The target is the microcin J25-processing protein McjB C-terminal domain-containing protein from Pseudonocardiaceae.

Target sequence: MRRRLAWEVLRALPPMVRIELSLRRADLRETCRRLGVRCDLTSAVPPADEPPVLPRWSRAPIRASYFVVSRWPAGDTCLRQCLLIGHRLRALEPVLRIGVRREADGRFSAHSWLEIDGKALDPTAGRYAVLGSAG

Starting binder sequence: KFDFMAALEKAHAEGDMDRAMDLINQVESQAAPFMTKKDKKKAKKLKKKIKKAFKNGESAKAEMLDIMVIFLKRFMMNQ

The two are predicted to dock like this:
């Protein structure tokens, strides 16, 4: 278990560096394209209420991705988590979504999550209005 | 809960440029500390396109989504 996780952490580092450089140099749609992650910013359809069924092989890459992002100097953010996990799981055709919410104090909060077959990996996704609802 | 994106779409559908720009500027003010010079230049260009579309009676929907993505990307990179 620890050797497999350590290997997946090492494998996640080069993509995380590419993600950081791309986030700084390119727009989000282009970053997603480079990573093989579908970026759906226009759909008004909210995620399904059920979590996706993930294959066993995805467990260690997901855990490793959270670990890498948690230690990432530029910040542990939902967007970095989504992009790294989405890249590592690109064979499952993940879709990046963005939601926005206005907090009680009037500030805006935004959240990104991945969907596989319309099901969000993040259970909190339903708390946000999907970006495409403006369309 | 207040649906900001629905309010933005309503302003667009009604042709209310002042309200649409006010809503966009509210999000920009929160993202501004995290925006680069390149982001600010892109946002300025998109605002001009949005205003022109309103004045011409054309759809600004794509440009409004693009400008929101700039702000929200920067916000999510730093939140």
């Amino acid at each position: 278990m620890r050797r497999r996780l350590a290997w997946e952490v090492l494998r996640a580092l080069p993509p995380m560096v590419r993600i950081e450089l791309s986030l700084r140099r390119a727009d989000l749609r282009e970053t997603c394209r480079r990573l093989g992650v579908r970026c759906d910013l226009t759909s008004a359809v909210p995620p399904a209420d059920e979590p996706p069924v993930l294959p066993r092989w995805s467990r260690a890459p997901i855990r490793a991705s959270y670990f890498v992002v948690s230690r990432w100097p530029a910040g542990d953010t939902c967007l970095r988590q989504c992009l790294l996990i989405g890249h590592r799981l690109r064979a499952l055709e993940p879709v990046l979504r963005i939601g926005v919410r206005r907090e009680a104090d009037g500030r805006f909060s935004a959240h990104s999550w991945l969907e596989i077959d319309g099901k969000a990996l993040d259970p909190t996704a339903g708390r946000y209005a999907v970006l495409g609802s403006a369309g | 809960k207040f649906d900001f994106m629905a309010a933005l779409e309503k302003a667009h559908a009604e042709g209310d440029m002042d309200r649409a720009m006010d809503l966009i500027n509210q999000v920009e003010s929160q993202a501004a500390p995290f925006m680069t010079k390149k982001d600010k230049k892109k946002a300025k260009k998109l605002k001009k396109k949005i205003k022109k579309a309103f004045k011409n009676g054309e759809s600004a929907k794509a440009e409004m989504l693009d400008i929101m993505v700039i702000f929200l990307k920067r916000f999510m990179m730093n939140q």

Nothing here is measured in a laboratory: the structures are predicted, and each outcome is a model's rating of the interface.

## Candidate 1: L65E + K73Y

In the starting binder, Leu65 rests against target Leu131, while Lys73 lies along target Leu28 and hydrogen-bonds to the backbone of Leu23 and Ala26. The candidate scores below the start and is dropped. Glu65 loses the Leu131 contact, and Tyr73 trades Ala26 and Leu28 for packing against target Leu23 and Leu79. Either loss could be responsible.

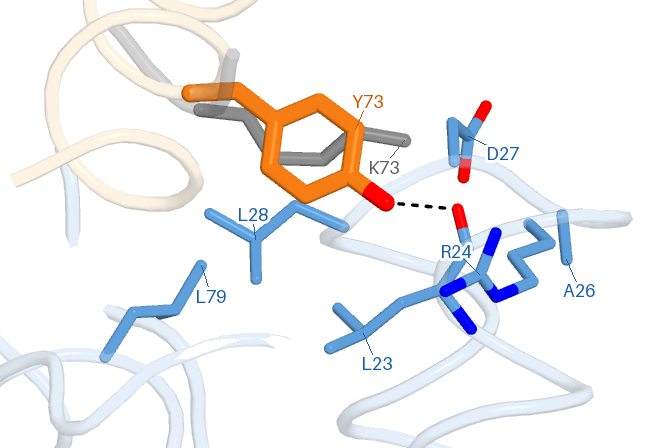
K73Y, with the old side chain in gray, the new one in orange, and target residues including Leu23, Ala26 and Leu79 in blue. Throughout, dashed lines are the polar contacts of just the one model drawn; the description keeps to bonds found in a majority of the models.

## Candidate 2: K1Q + E9H

Binder Lys1 only grazes target Gly126 to Tyr128, and Glu9, in the first helix, touches target Ala134. This pair scores above the start and becomes the best design so far. His9 hydrogen-bonds to the target backbone at Leu131 and Gly132 and lies against Gly132 and Ser133. Since Gln1 makes little contact, His9 is the likelier contributor, although neither change is tested alone.

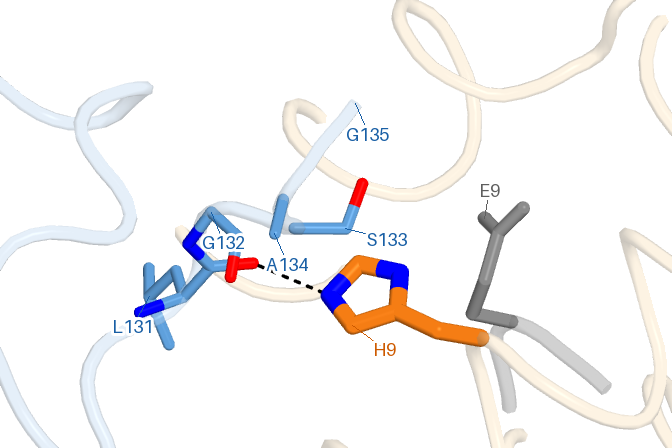
E9H beside target residues Leu131 to Gly135.

## Candidate 3: F4I + H9E + F75M

Binder Phe4 and Phe75 both contact target Phe108, with Phe75 also reaching Ala110, while His9 holds the target loop around Gly132. The result scores above candidate 2, and all three changes are carried forward. Ile4 spans target Val100 and Phe108, Met75 retains Phe108, and the restored Glu9 gives up histidine's hydrogen bonds. Binder Gln1 now engages target Arg127 to Ala129. These contacts and the broader hydrophobic fit of Ile4 may outweigh the losses.

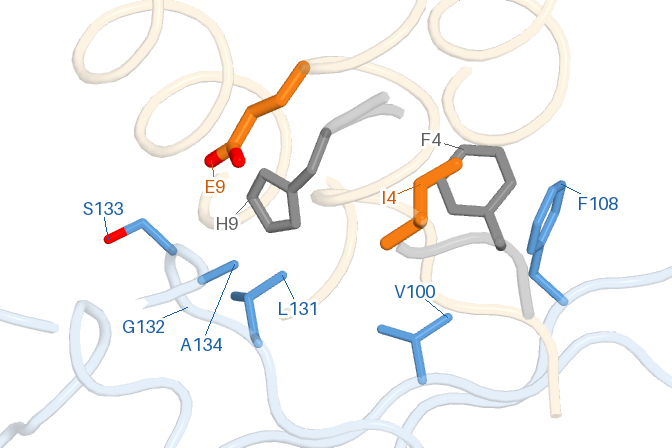
H9E and F4I with target Val100, Phe108 and Leu131 to Ala134.

## Candidate 4: K42S + L65D + K73R

Binder Lys42 skims target Asp27, Leu65 contacts target Leu41 and Leu131, and Lys73 engages target Leu23, Ala26 and Leu28. Together the changes score below candidate 3. Ser42 has no lasting contact, Arg73 keeps the backbone hydrogen bonds but leaves Leu28, and Asp65 hardly reaches either leucine. Reduced hydrophobic packing is a plausible cause.

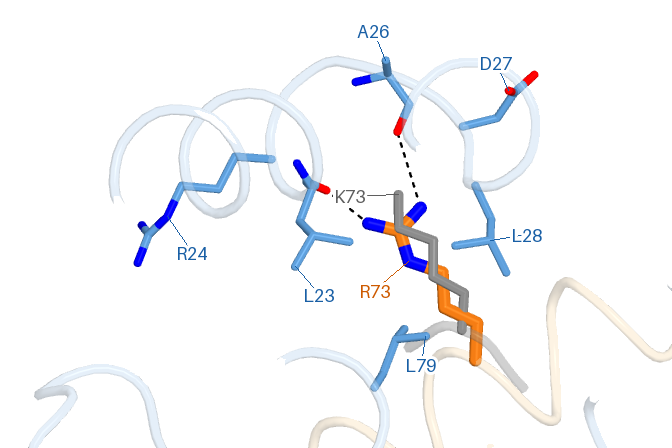
K73R near target Leu23, Ala26 and Leu28.

## Candidate 5: L72K

Leu72, in the binder's fourth helix, sits among target Val100, Ala110 and Leu131. With lysine here, the design scores far below candidate 3. Lys72 still reaches Val100 and Ala110 but loses Leu131. The likely cost is burial of a charge among nonpolar side chains, which cannot replace the water it sheds.

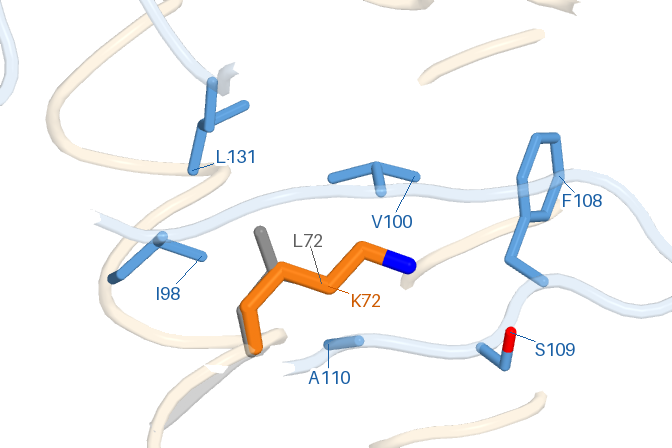
L72K among target Val100, Ala110 and Leu131.

## Candidate 6: R19V + K38R + M76R

Binder Arg19 has no stable contact and Lys38 brushes target Arg25, whereas Met76 fills a pocket of target Cys78, Leu79, Ile98, Ala110, His111 and Ser112. This combination scores far below candidate 3. Val19 and Arg38 stay clear of the target. Arg76 loses the pocket, hydrogen-bonding instead to the backbone of target Ala74 and approaching the positive Arg80. An emptied pocket and charge repulsion probably dominate, though M76R is not isolated.

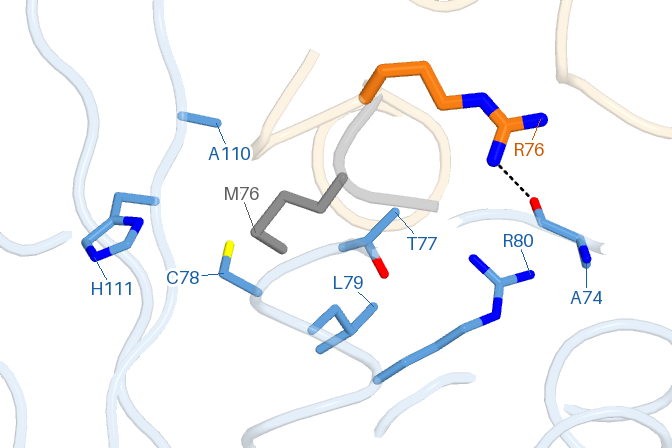
M76R with target Ala74, Cys78, Leu79 and Arg80.

## Candidate 7: L65K + D66S

Binder Leu65 lies against target Leu41 and Leu131, and Asp66 only just meets target Arg29. The candidate scores level with candidate 3, which is retained. Ser66 has no partner, while Lys65 keeps its packing with Leu41 and hydrogen-bonds to that residue's backbone and to target Ser133. These polar contacts may compensate for losing Leu131.

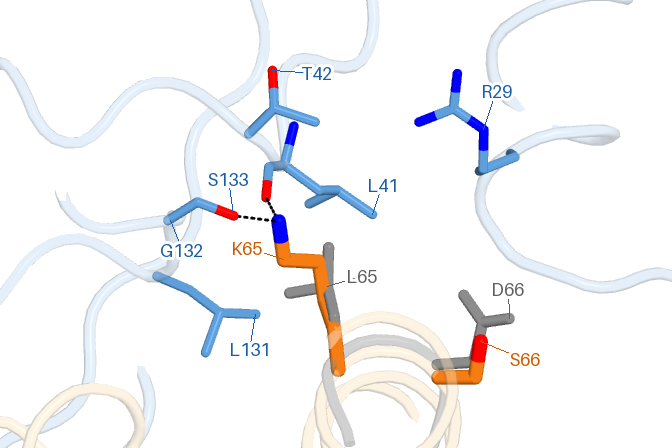
L65K and D66S near target Arg29, Leu41, Leu131 and Ser133.

## Candidate 8: Q1K + A62E + V69I

Binder Gln1 engages target Arg127 to Ala129, Ala62 has no regular contact, and Val69 touches target Leu28 and Leu41. The changes score about even with candidate 3 and are not kept. Lys1 shifts its hydrogen bonding to the backbone of target Gly126 and Tyr128, Glu62 stays unengaged, and Ile69 meets the same leucines. The old and new contacts appear roughly equivalent.

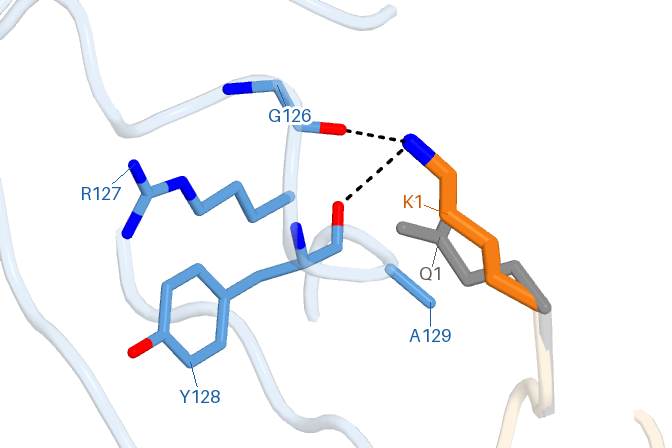
Q1K beside target Gly126 to Ala129.

## Candidate 9: V27Y + M77V

Val27, in the binder's second helix, contacts target Phe108. Binder Met77 touches target Leu23 and hydrogen-bonds through its backbone to Arg80. The pair scores below candidate 3. Both new residues keep these partners, so their own contacts do not explain the decline. Elsewhere, binder Ile4 loses target Phe108 and binder Asp3 loses target Ala129, suggesting an indirect cost.

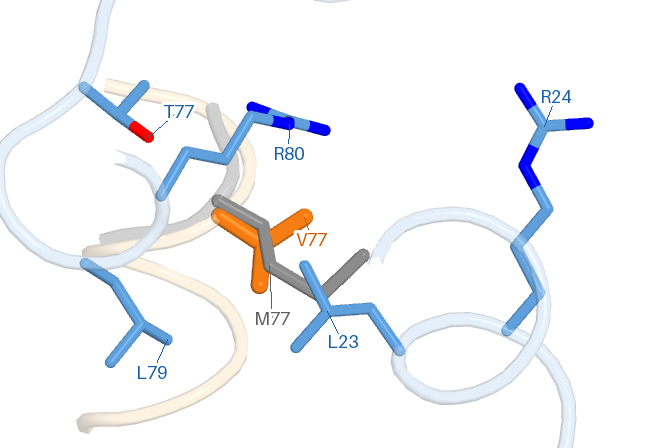
M77V with target Leu23 and Arg80.

## Candidate 10: M5N + V27I + K73Y

Binder Met5 rests on target Leu131 and Val27 on target Phe108, while Lys73 holds target Leu23, Ala26 and Leu28. This design scores below candidate 3. Yet Asn5 adds hydrogen bonds to the backbone of target Val130 and Gly132, Ile27 retains Phe108, and Tyr73 keeps the backbone bonds while packing more widely. The cost may lie in placing a polar amide against Leu131, or in packing lost by binder Gln1 and Ile4.

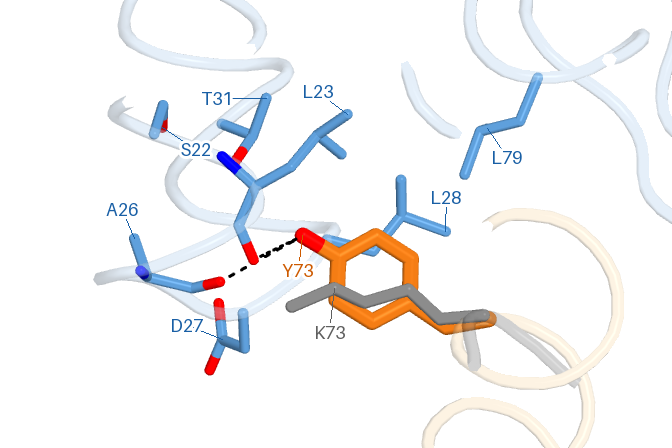
K73Y among target Leu23, Ala26, Asp27, Leu28 and Leu79.

## Candidate 11: D3H

Asp3, in the binder's N-terminal loop, touches only target Ala129. Histidine scores above candidate 3, making this the best design so far. His3 keeps Ala129, reaches target Ser133 and hydrogen-bonds to the backbone of Val130 and Gly132. Its ring offers both a packing surface and polar nitrogens, which probably suits this loop. Binder Glu9 also gains a hydrogen bond to Ser133, and Asp66 a salt bridge with target Arg29.

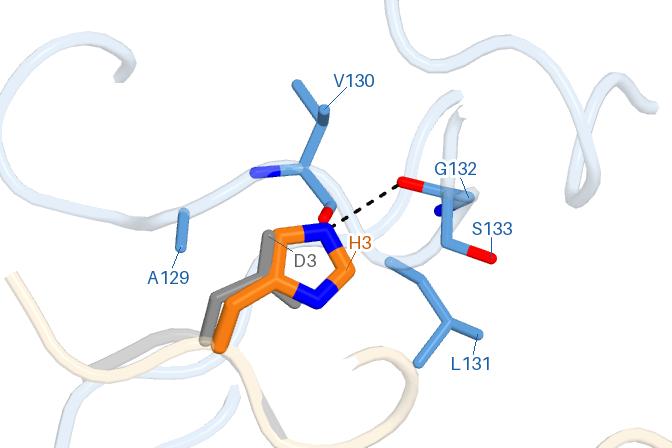
D3H beside target Ala129 to Ser133.

## Candidate 12: Q30S

Binder Gln30 lies against target Arg107 and Phe108 and hydrogen-bonds to the latter's backbone. Serine scores on a par with candidate 11, so glutamine stays. Ser30 loses Arg107 but preserves both interactions with Phe108, suggesting that a small polar side chain suffices.

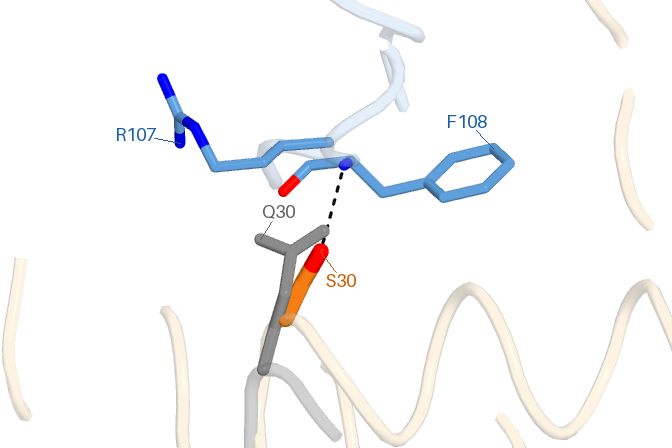
Q30S with target Arg107 and Phe108.

## Candidate 13: I4V + L65R + D66G

Binder Ile4 spans target Val100 and Phe108, Leu65 touches target Leu131, and Asp66 pairs with target Arg29. The candidate scores about the same as candidate 11 and is set aside. Val4 keeps only Val100, Gly66 loses the salt bridge, and Arg65 moves to target Leu41 and Thr42, hydrogen-bonding to the Leu41 backbone. The gains at position 65 may offset the losses.

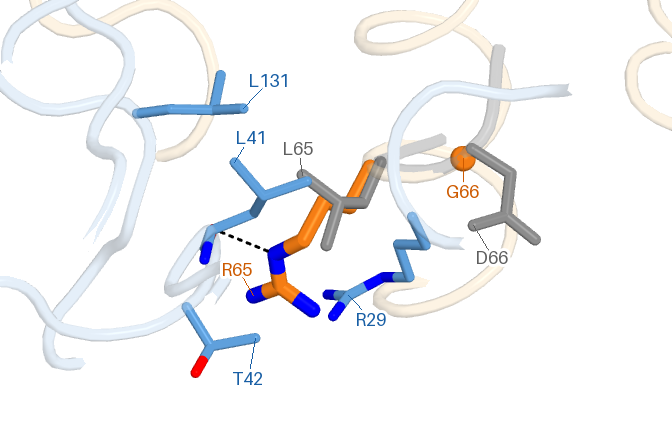
L65R and D66G near target Arg29, Leu41, Thr42 and Leu131.

## Candidate 14: H3S + I4L + M76Y

Binder His3 holds the target loop from Ala129 to Ser133, Ile4 contacts target Val100 and Phe108, and Met76 occupies the pocket containing target Ile98. These changes score far below candidate 11. Ser3 nearly loses the loop, while Leu4 keeps both partners. Tyr76 hydrogen-bonds to the backbone of target Ala110 to Ser112 but no longer meets Ile98. A rigid ring may fit less well than flexible methionine, although this cannot be separated from the loss of His3.

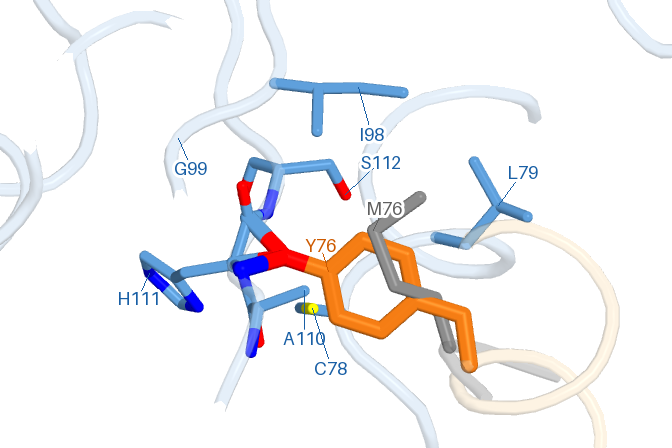
M76Y among target Cys78, Leu79, Ile98 and Ala110 to Ser112.

## Candidate 15: L65N + M68L

Binder Leu65 contacts target Leu131, and Met68 has no consistent partner. Scoring level with candidate 11, the pair is not adopted. Asn65 hydrogen-bonds to target Arg29 and the Leu41 backbone, while Leu68 takes over the Leu131 contact, which may preserve the hydrophobic packing.

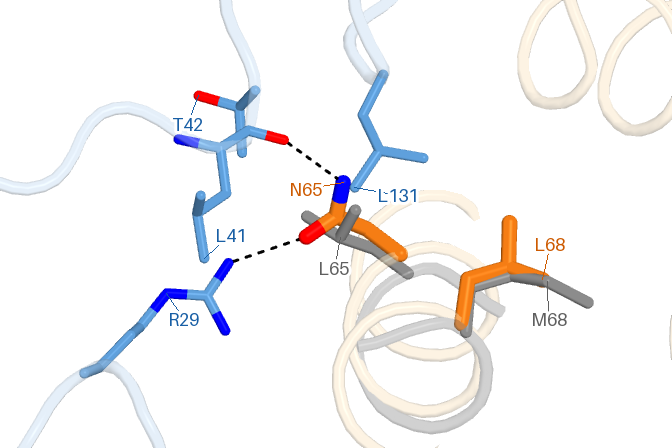
L65N and M68L with target Arg29, Leu41 and Leu131.

## Candidate 16: L65D + M75D

Binder Leu65 rests on target Leu131, and Met75 lightly touches target Phe108 and Ala110. With both replaced by aspartate, the design scores below candidate 11. Asp65 merely grazes target Arg29 and Thr42, Asp75 disengages, and binder Met76 loses target Cys78. Short, charged side chains probably offer little to these nonpolar surfaces.

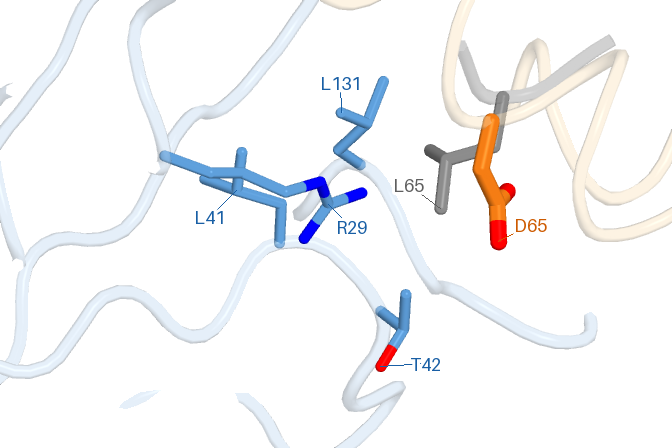
L65D near target Arg29, Leu41, Thr42 and Leu131.

## The resulting design

Candidate 11 is the best overall, scoring far above the start with a confidently predicted interface. It carries K1Q + D3H + F4I + F75M, position 9 having returned to glutamate.

Final binder sequence: QFHIMAALEKAHAEGDMDRAMDLINQVESQAAPFMTKKDKKKAKKLKKKIKKAFKNGESAKAEMLDIMVIFLKRMMMNQ

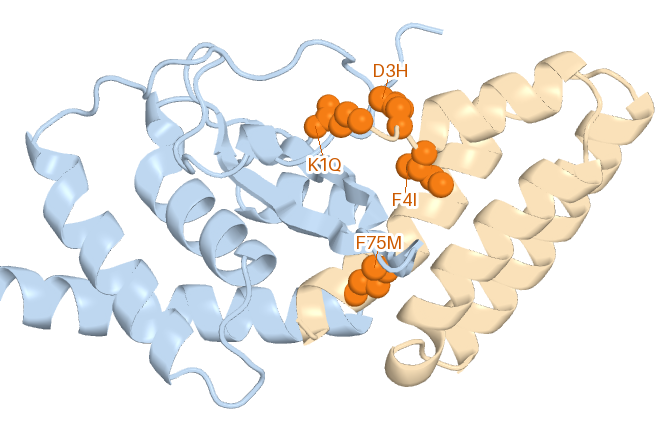
The final complex, with the target in pale blue, the binder in pale orange and side chains that differ from the start as orange spheres.

## What the predictions favor

The predictions favor a hydrophobic core on the binder's fourth helix, with Leu72 against target Val100, Ala110 and Leu131, and flexible Met76 in the pocket containing target Ile98. Lysine at 72 scores far below leucine, and candidates with arginine or tyrosine at 76 fall far as well, though these carry other changes. Binder Lys73, bonded to the backbone of target Leu23 and Ala26, also seems worth keeping, since every combination that replaces it scores lower.

Near the binder's N-terminus, histidine at 3 is favored for engaging the target loop from Ala129 to Ser133. The best design also has nonpolar side chains at 4, 5 and 27 covering target Val100, Phe108 and Leu131, and a polar one at 30, where glutamine or serine can reach the Phe108 backbone.

Binder position 65 is more permissive: besides leucine, it accommodates lysine, arginine or asparagine in the combinations tried, each hydrogen-bonding to the backbone of target Leu41. The neighboring Asp66 salt bridge appears dispensable. Acidic residues at 65, and perhaps at 75, are best avoided, as they appear only in lower-scoring candidates, though never as the sole change.